# Reshaping a minibinder against a DUF6957 protein

Our target is a DUF6957 domain-containing protein from Pseudomonas.

Target sequence: MVCPSESELLEGNSLELEGRTHSGLEAVGMVTERFPHKPYCLVEQWTIFRADLTPEEVTKVHAAGHLPLFLFAHKVVEDSRGRFQVGDWVRSSMCLTFDDGVMFETKNTIYVLMGPGHEQIASLNTIFSFF

Starting binder: SKDEEVFKKTIKRQEKVLKLFKKAGSKSEHKFKLALASAFSKAYLEVKGYKELTREEQLSLLIESPPKASKELKKKNKKLQKKLLKKFRKANQ

Backbone model:
Amino acid sequence: MVCPSESELLEGNSLELEGRTHSGLEAVGMVTERFPHKPYCLVEQWTIFRADLTPEEVTKVHAAGHLPLFLFAHKVVEDSRGRFQVGDWVRSSMCLTFDDGVMFETKNTIYVLMGPGHEQIASLNTIFSFF
Amino acid sequence: SKDEEVFKKTIKRQEKVLKLFKKAGSKSEHKFKLALASAFSKAYLEVKGYKELTREEQLSLLIESPPKASKELKKKNKKLQKKLLKKFRKANQ
């Protein structure tokens, strides 16, 4: 029996993004300058999911101070607090800011997107399935 | 235990993911890894009773905070995913 979220992920359109190539030292310098008081996590092989929401739902998300974006990454490069081992996968909570396409801010973590990745629209049910 | 139940369901779901991707002829490791992660999380959500949430309830939980799987469960899942990825690569030779 085919599960809808797995089929959506198999068949879904994803946009490949070149991203940015920077050294780990360069990335840490950028994130600590911009966000000196929040933990950071350098990640590779990332995907940004944009939740497919109604306009009313987007308004609720914005009113809560969020963007309807979520990050999933297959490879942690470095975590400032040692919460994840190198090579672990991570999934983020809902985005707070993502202005520059590199630093993905959430409530408790700044994820720094290293190298190429993907962007994809996904149903709320599919995004919830990473929960 | 509930963690044991989650892992048993994860095995079942992730094996179905492998069959799905093989049947579709997909070569995308990126999509396969995402589908495996989804399968693990769905097994977790099912055991913890989140299966029947409304759209509004799902959105509220995504805004507030996700629940956490234990480190031991995540380690077991990581080992399983590595094994399945090897099978996927072999099937695409």

Every structure and outcome here is a computed prediction, plausible but untested by experiment.

## V17→M + K33→Y

We begin with two binder mutations. V17 in helix 1 rests against the target's E6, and K33 in helix 2 against its H74. The candidate scores level with our baseline, the starting design, so we keep neither. Both new side chains retain the old partners, and their extra bulk apparently adds little.

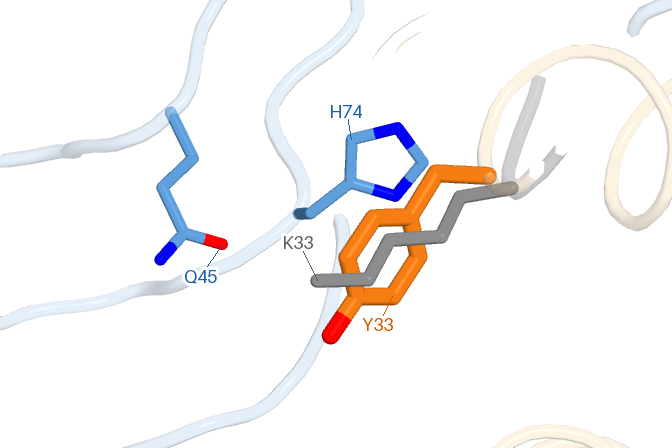
K33→Y near target Q45 and H74, with the old side chain gray, the new one orange and target residues blue. These views use one predicted model apiece and draw its polar contacts as dashes; a bond that most other predictions lack is treated as absent in the text.

## A37→D

Further along helix 2, A37 touches the target's F72 and F130. Aspartate makes no real predicted difference, and the baseline stands. It hydrogen-bonds to target H74 and meets W89 and F130, but the cost of placing a charge among aromatic rings may cancel the benefit.

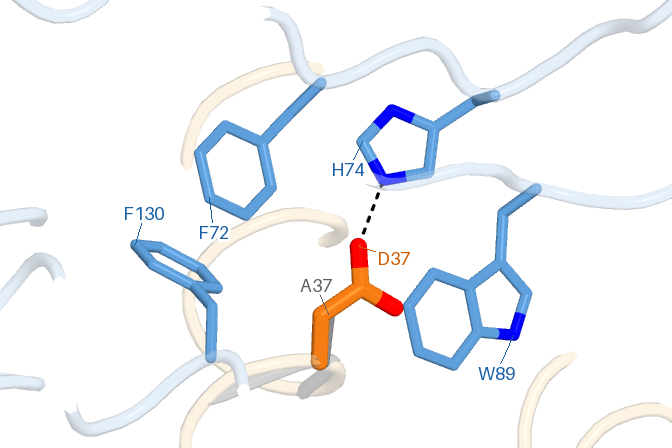
A37→D among target F72, H74, W89 and F130.

## A37→V

What about valine against those same two phenylalanines? This candidate is predicted to bind better and becomes the baseline. Valine keeps both rings and adds the target's W89, probably filling a hydrophobic space that alanine leaves open. The binder's H30 also picks up hydrogen bonds.

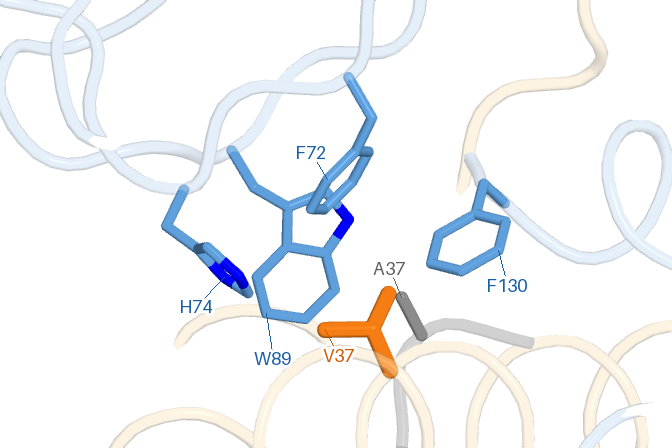
A37→V among target F72, H74, W89 and F130.

## V37→L

Now we enlarge that valine, which sits against target F72, W89 and F130. The result is a predicted loss, so valine stays. Leucine reaches the same three rings, while binder H30 trades three hydrogen bonds for one. Perhaps the longer side chain nudges the helix out of place.

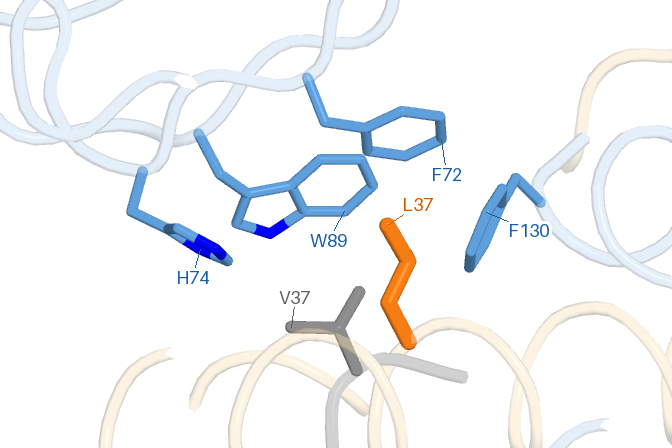
V37→L among target F72, H74, W89 and F130.

## I63→G

In the loop after helix 3, I63 leans on the target's M94. Removing its side chain is expected to help, and we carry glycine forward. G63 has no consistent contact in this candidate, but helix 3 gains contacts with target D52, L53 and L124. A more flexible loop may let that helix settle.

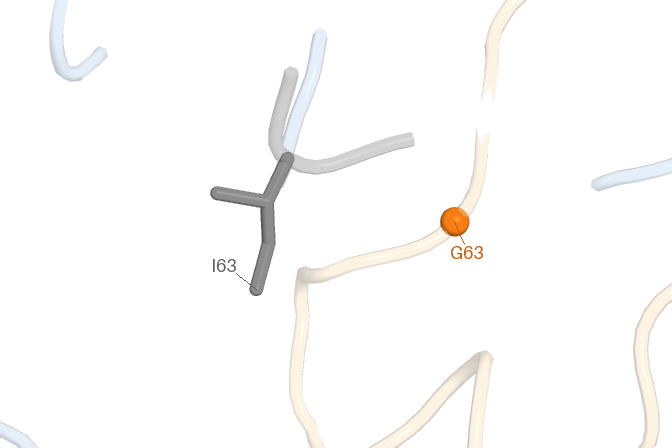
I63→G, with the old binder overlaid on the new pose and no target residue near enough to draw.

## L45→K

Back in helix 2, L45 touches the target's F131. With lysine, the design is about as likely to bind, by the model, and leucine remains. Lysine still meets F131 and bonds to the backbone of target F128. Bonds lost from binder R55 and K68 may offset that addition.

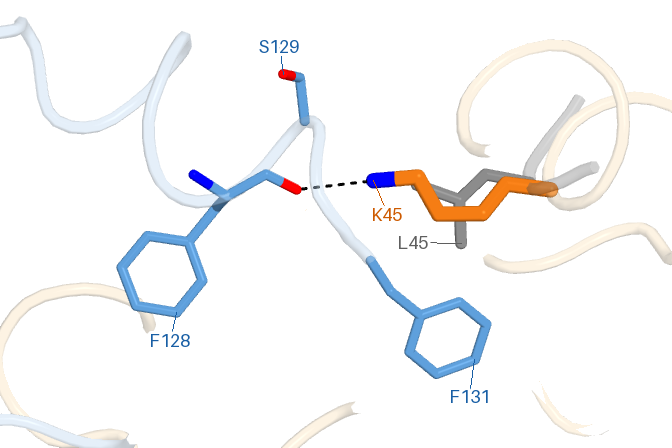
L45→K beside target F128, S129 and F131.

## E64→D + P66→S

Next come two loop mutations. E64 has no regular partner, while P66 lies against the target's F131. Together they score above the baseline, and both are kept.

D64 now hydrogen-bonds to target S93, T109 and Y111 and touches F84 and S92. S66 meets target F84 and bonds to the backbone of W89, while the backbone of binder G63 bonds to target R91. Plausibly, removing proline lets the loop rearrange while aspartate finds a cluster of hydroxyl groups, though we cannot credit either mutation alone.

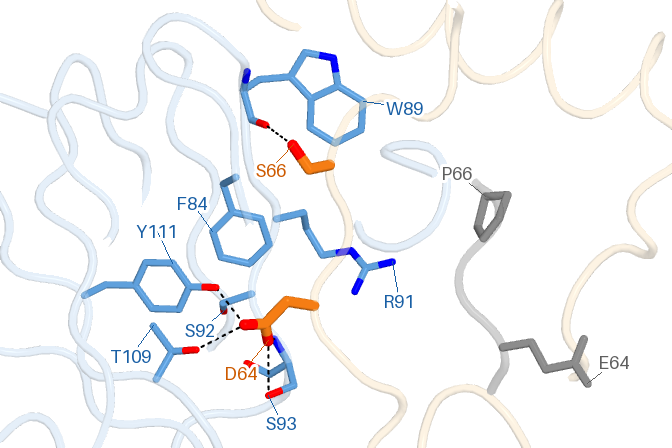
E64→D + P66→S near target F84, W89, R91, S93, T109 and Y111, with the old binder overlaid on the new pose.

## P67→S

The neighboring proline, P67, rests on the target's D88 and W89. Serine here is predicted to bind worse, so we retain proline. Only the W89 contact survives. The proline ring probably supplies both a surface to set against tryptophan and useful stiffness.

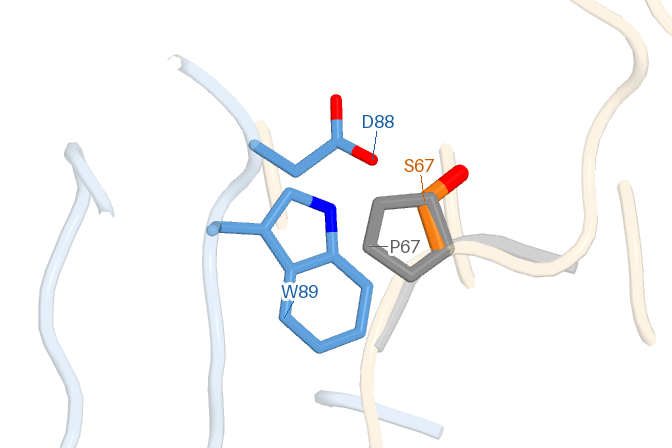
P67→S beside target D88 and W89.

## L20→V

In helix 1, L20 contacts the target's L10. Shortening it brings neither a predicted gain nor a loss, and the baseline holds. Valine touches target V2 instead, which suggests some latitude in how this position packs.

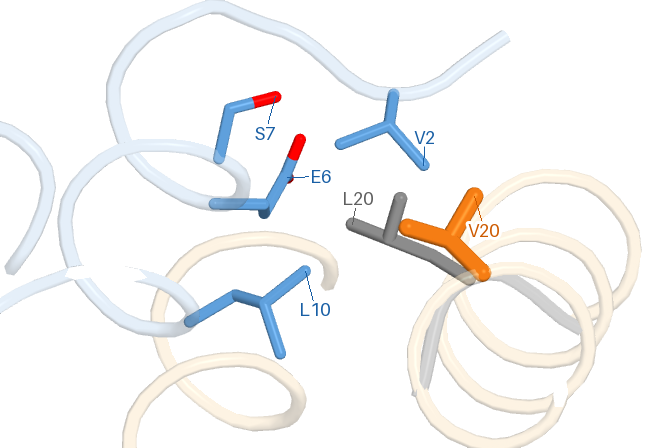
L20→V near target V2, E6, S7 and L10.

## D64→E

Now we reverse one loop mutation, at the aspartate bonded to target S93, T109 and Y111. The candidate scores about the same, and D64 stays. Glutamate gives up those bonds but keeps target F84 and S92 and forms a salt bridge with R83. Either acid seems to suit this loop, hinting that P66→S mattered more in the earlier pair.

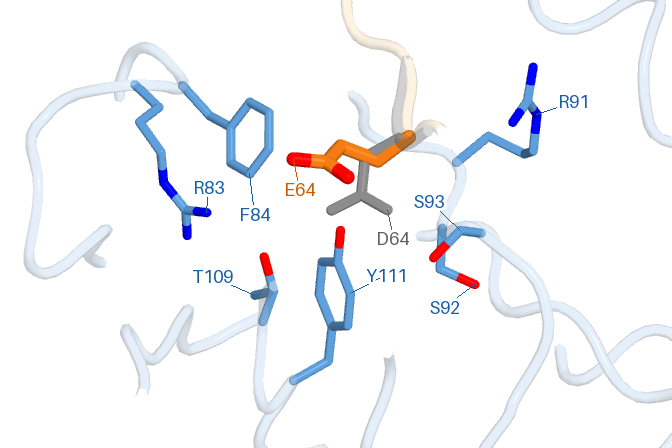
D64→E among target R83, F84, S92, S93, T109 and Y111.

## S41→I

S41, in helix 2, hydrogen-bonds to the target backbone at S129 and F131. Isoleucine is expected neither to help nor to hurt, and is not adopted. It nestles against target W89, F130 and F131, so hydrophobic packing apparently makes up for the missing bonds.

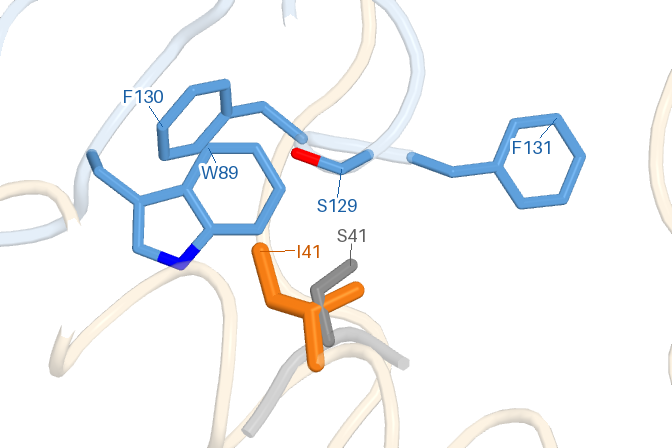
S41→I beside target W89, S129, F130 and F131.

## H30→L

Early in helix 2, H30 touches the target's T47 and H118 and hydrogen-bonds to H118 and Q120. With leucine the design is less likely to bind, by the model, so histidine remains. Leucine keeps only the packing against H118. The likely trouble is that a hydrocarbon side chain cannot bond to these polar neighbors.

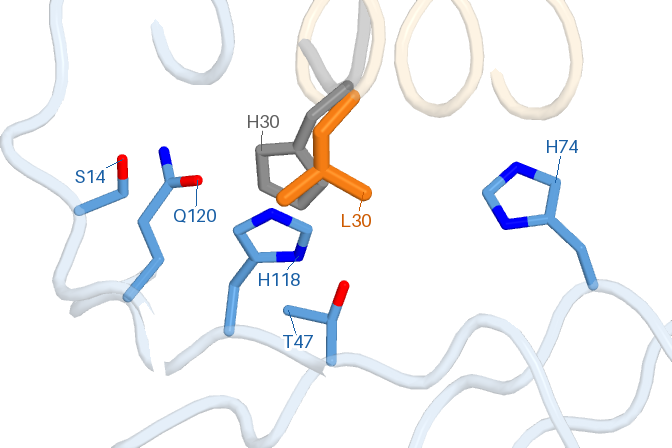
H30→L near target S14, T47, H74, H118 and Q120.

## L59→Y + K78→Y

L59 in helix 3 sits against target L53, E57 and L124, while K78 in helix 4 bonds to the backbone of target G87. The double tyrosine candidate scores below the baseline and is dropped. Y59 gains a bond to E57 but loses target L53, and Y78 finds no lasting partner. Crowding at 59, the missing bond at 78, or both could be responsible.

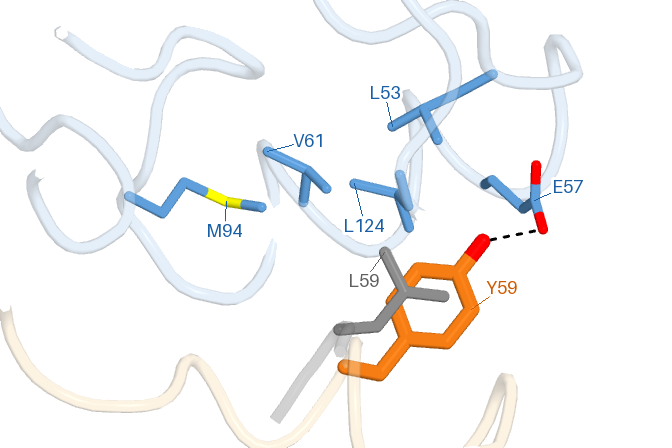
L59→Y among target L53, E57, V61, M94 and L124.

## H30→Y + A39→I

We return to H30, with its bonds to target H118 and Q120, and also mutate A39 on the same helix, which just grazes target E6. Predicted binding is essentially unchanged, as is our baseline. Tyrosine contacts target S14, T47 and H118 and still bonds to Q120, while isoleucine settles against E6. A polar ring may preserve what leucine could not, although the paired mutation clouds that comparison.

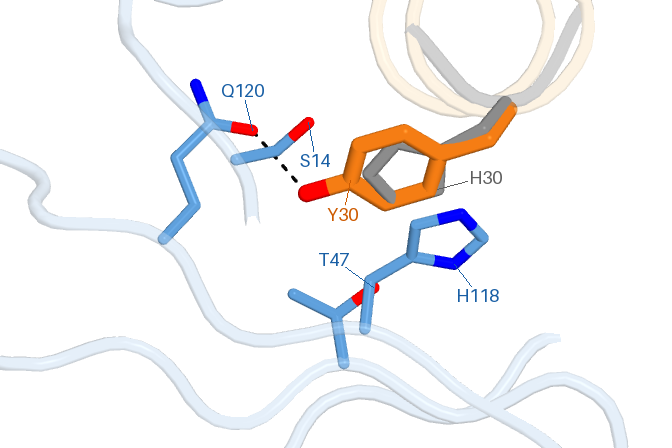
H30→Y near target S14, T47, H118 and Q120.

## K68→R

In the binder's loop, K68 lies along the target's F131. Arginine scores on a par with it, so lysine stays. The same contact persists, presumably because both residues offer the ring a long, positively charged side chain.

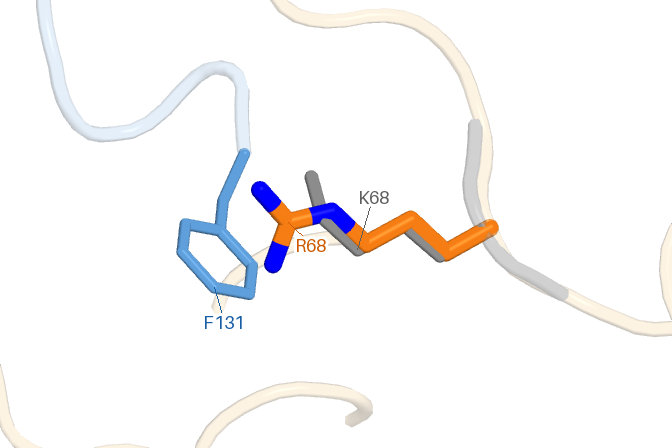
K68→R beside target F131.

## R55→V

R55, in helix 3, forms a salt bridge with target E57, bonds to the backbone of D52 and touches L124. Valine is expected to hurt, and we keep arginine. The new side chain only brushes E57, most likely lacking the reach and charge this acidic patch favors.

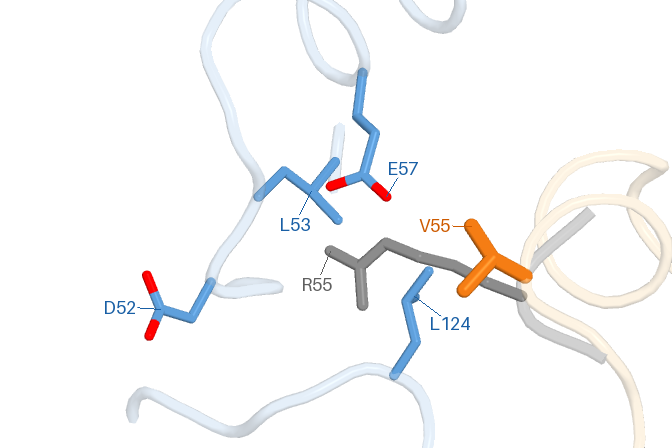
R55→V near target D52, L53, E57 and L124.

## A37→V + I63→G + E64→D + P66→S

Our best design carries these four mutations. It is predicted to bind far better than the start, and its interface is modelled with confidence.

Final binder: SKDEEVFKKTIKRQEKVLKLFKKAGSKSEHKFKLALVSAFSKAYLEVKGYKELTREEQLSLLGDSSPKASKELKKKNKKLQKKLLKKFRKANQ

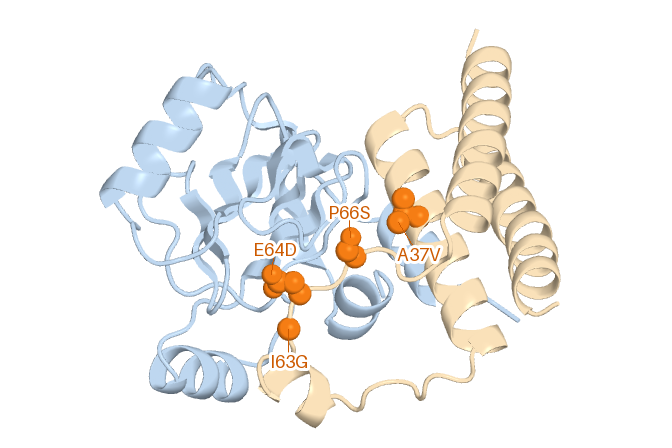
The final complex, with the target pale blue, the binder pale orange and side chains that differ from the start as orange spheres.

So what does this target want? On binder helix 2, the predictions favor a compact hydrophobic residue at 37, joining L34 against the target's aromatic rings. Valine does better there than alanine, aspartate or leucine. Position 30 seems to want a ring that can hydrogen-bond. On helix 3, the predictions favor a long, positive side chain at 55 facing target E57, and, less certainly, leucine at 59 together with helix 4's lysine at 78.

In the binder's loop, they favor glycine at 63, serine at 66 alongside either acid at 64, and proline at 67, so flexibility appears useful only in particular places. Positions 20, 41, 45 and 68 tolerate the alternatives tried.

What the predictions warn against is overfilling 37, putting purely hydrocarbon side chains at 30 or 55, swapping proline 67 for serine, and placing tyrosines at 59 and 78 together.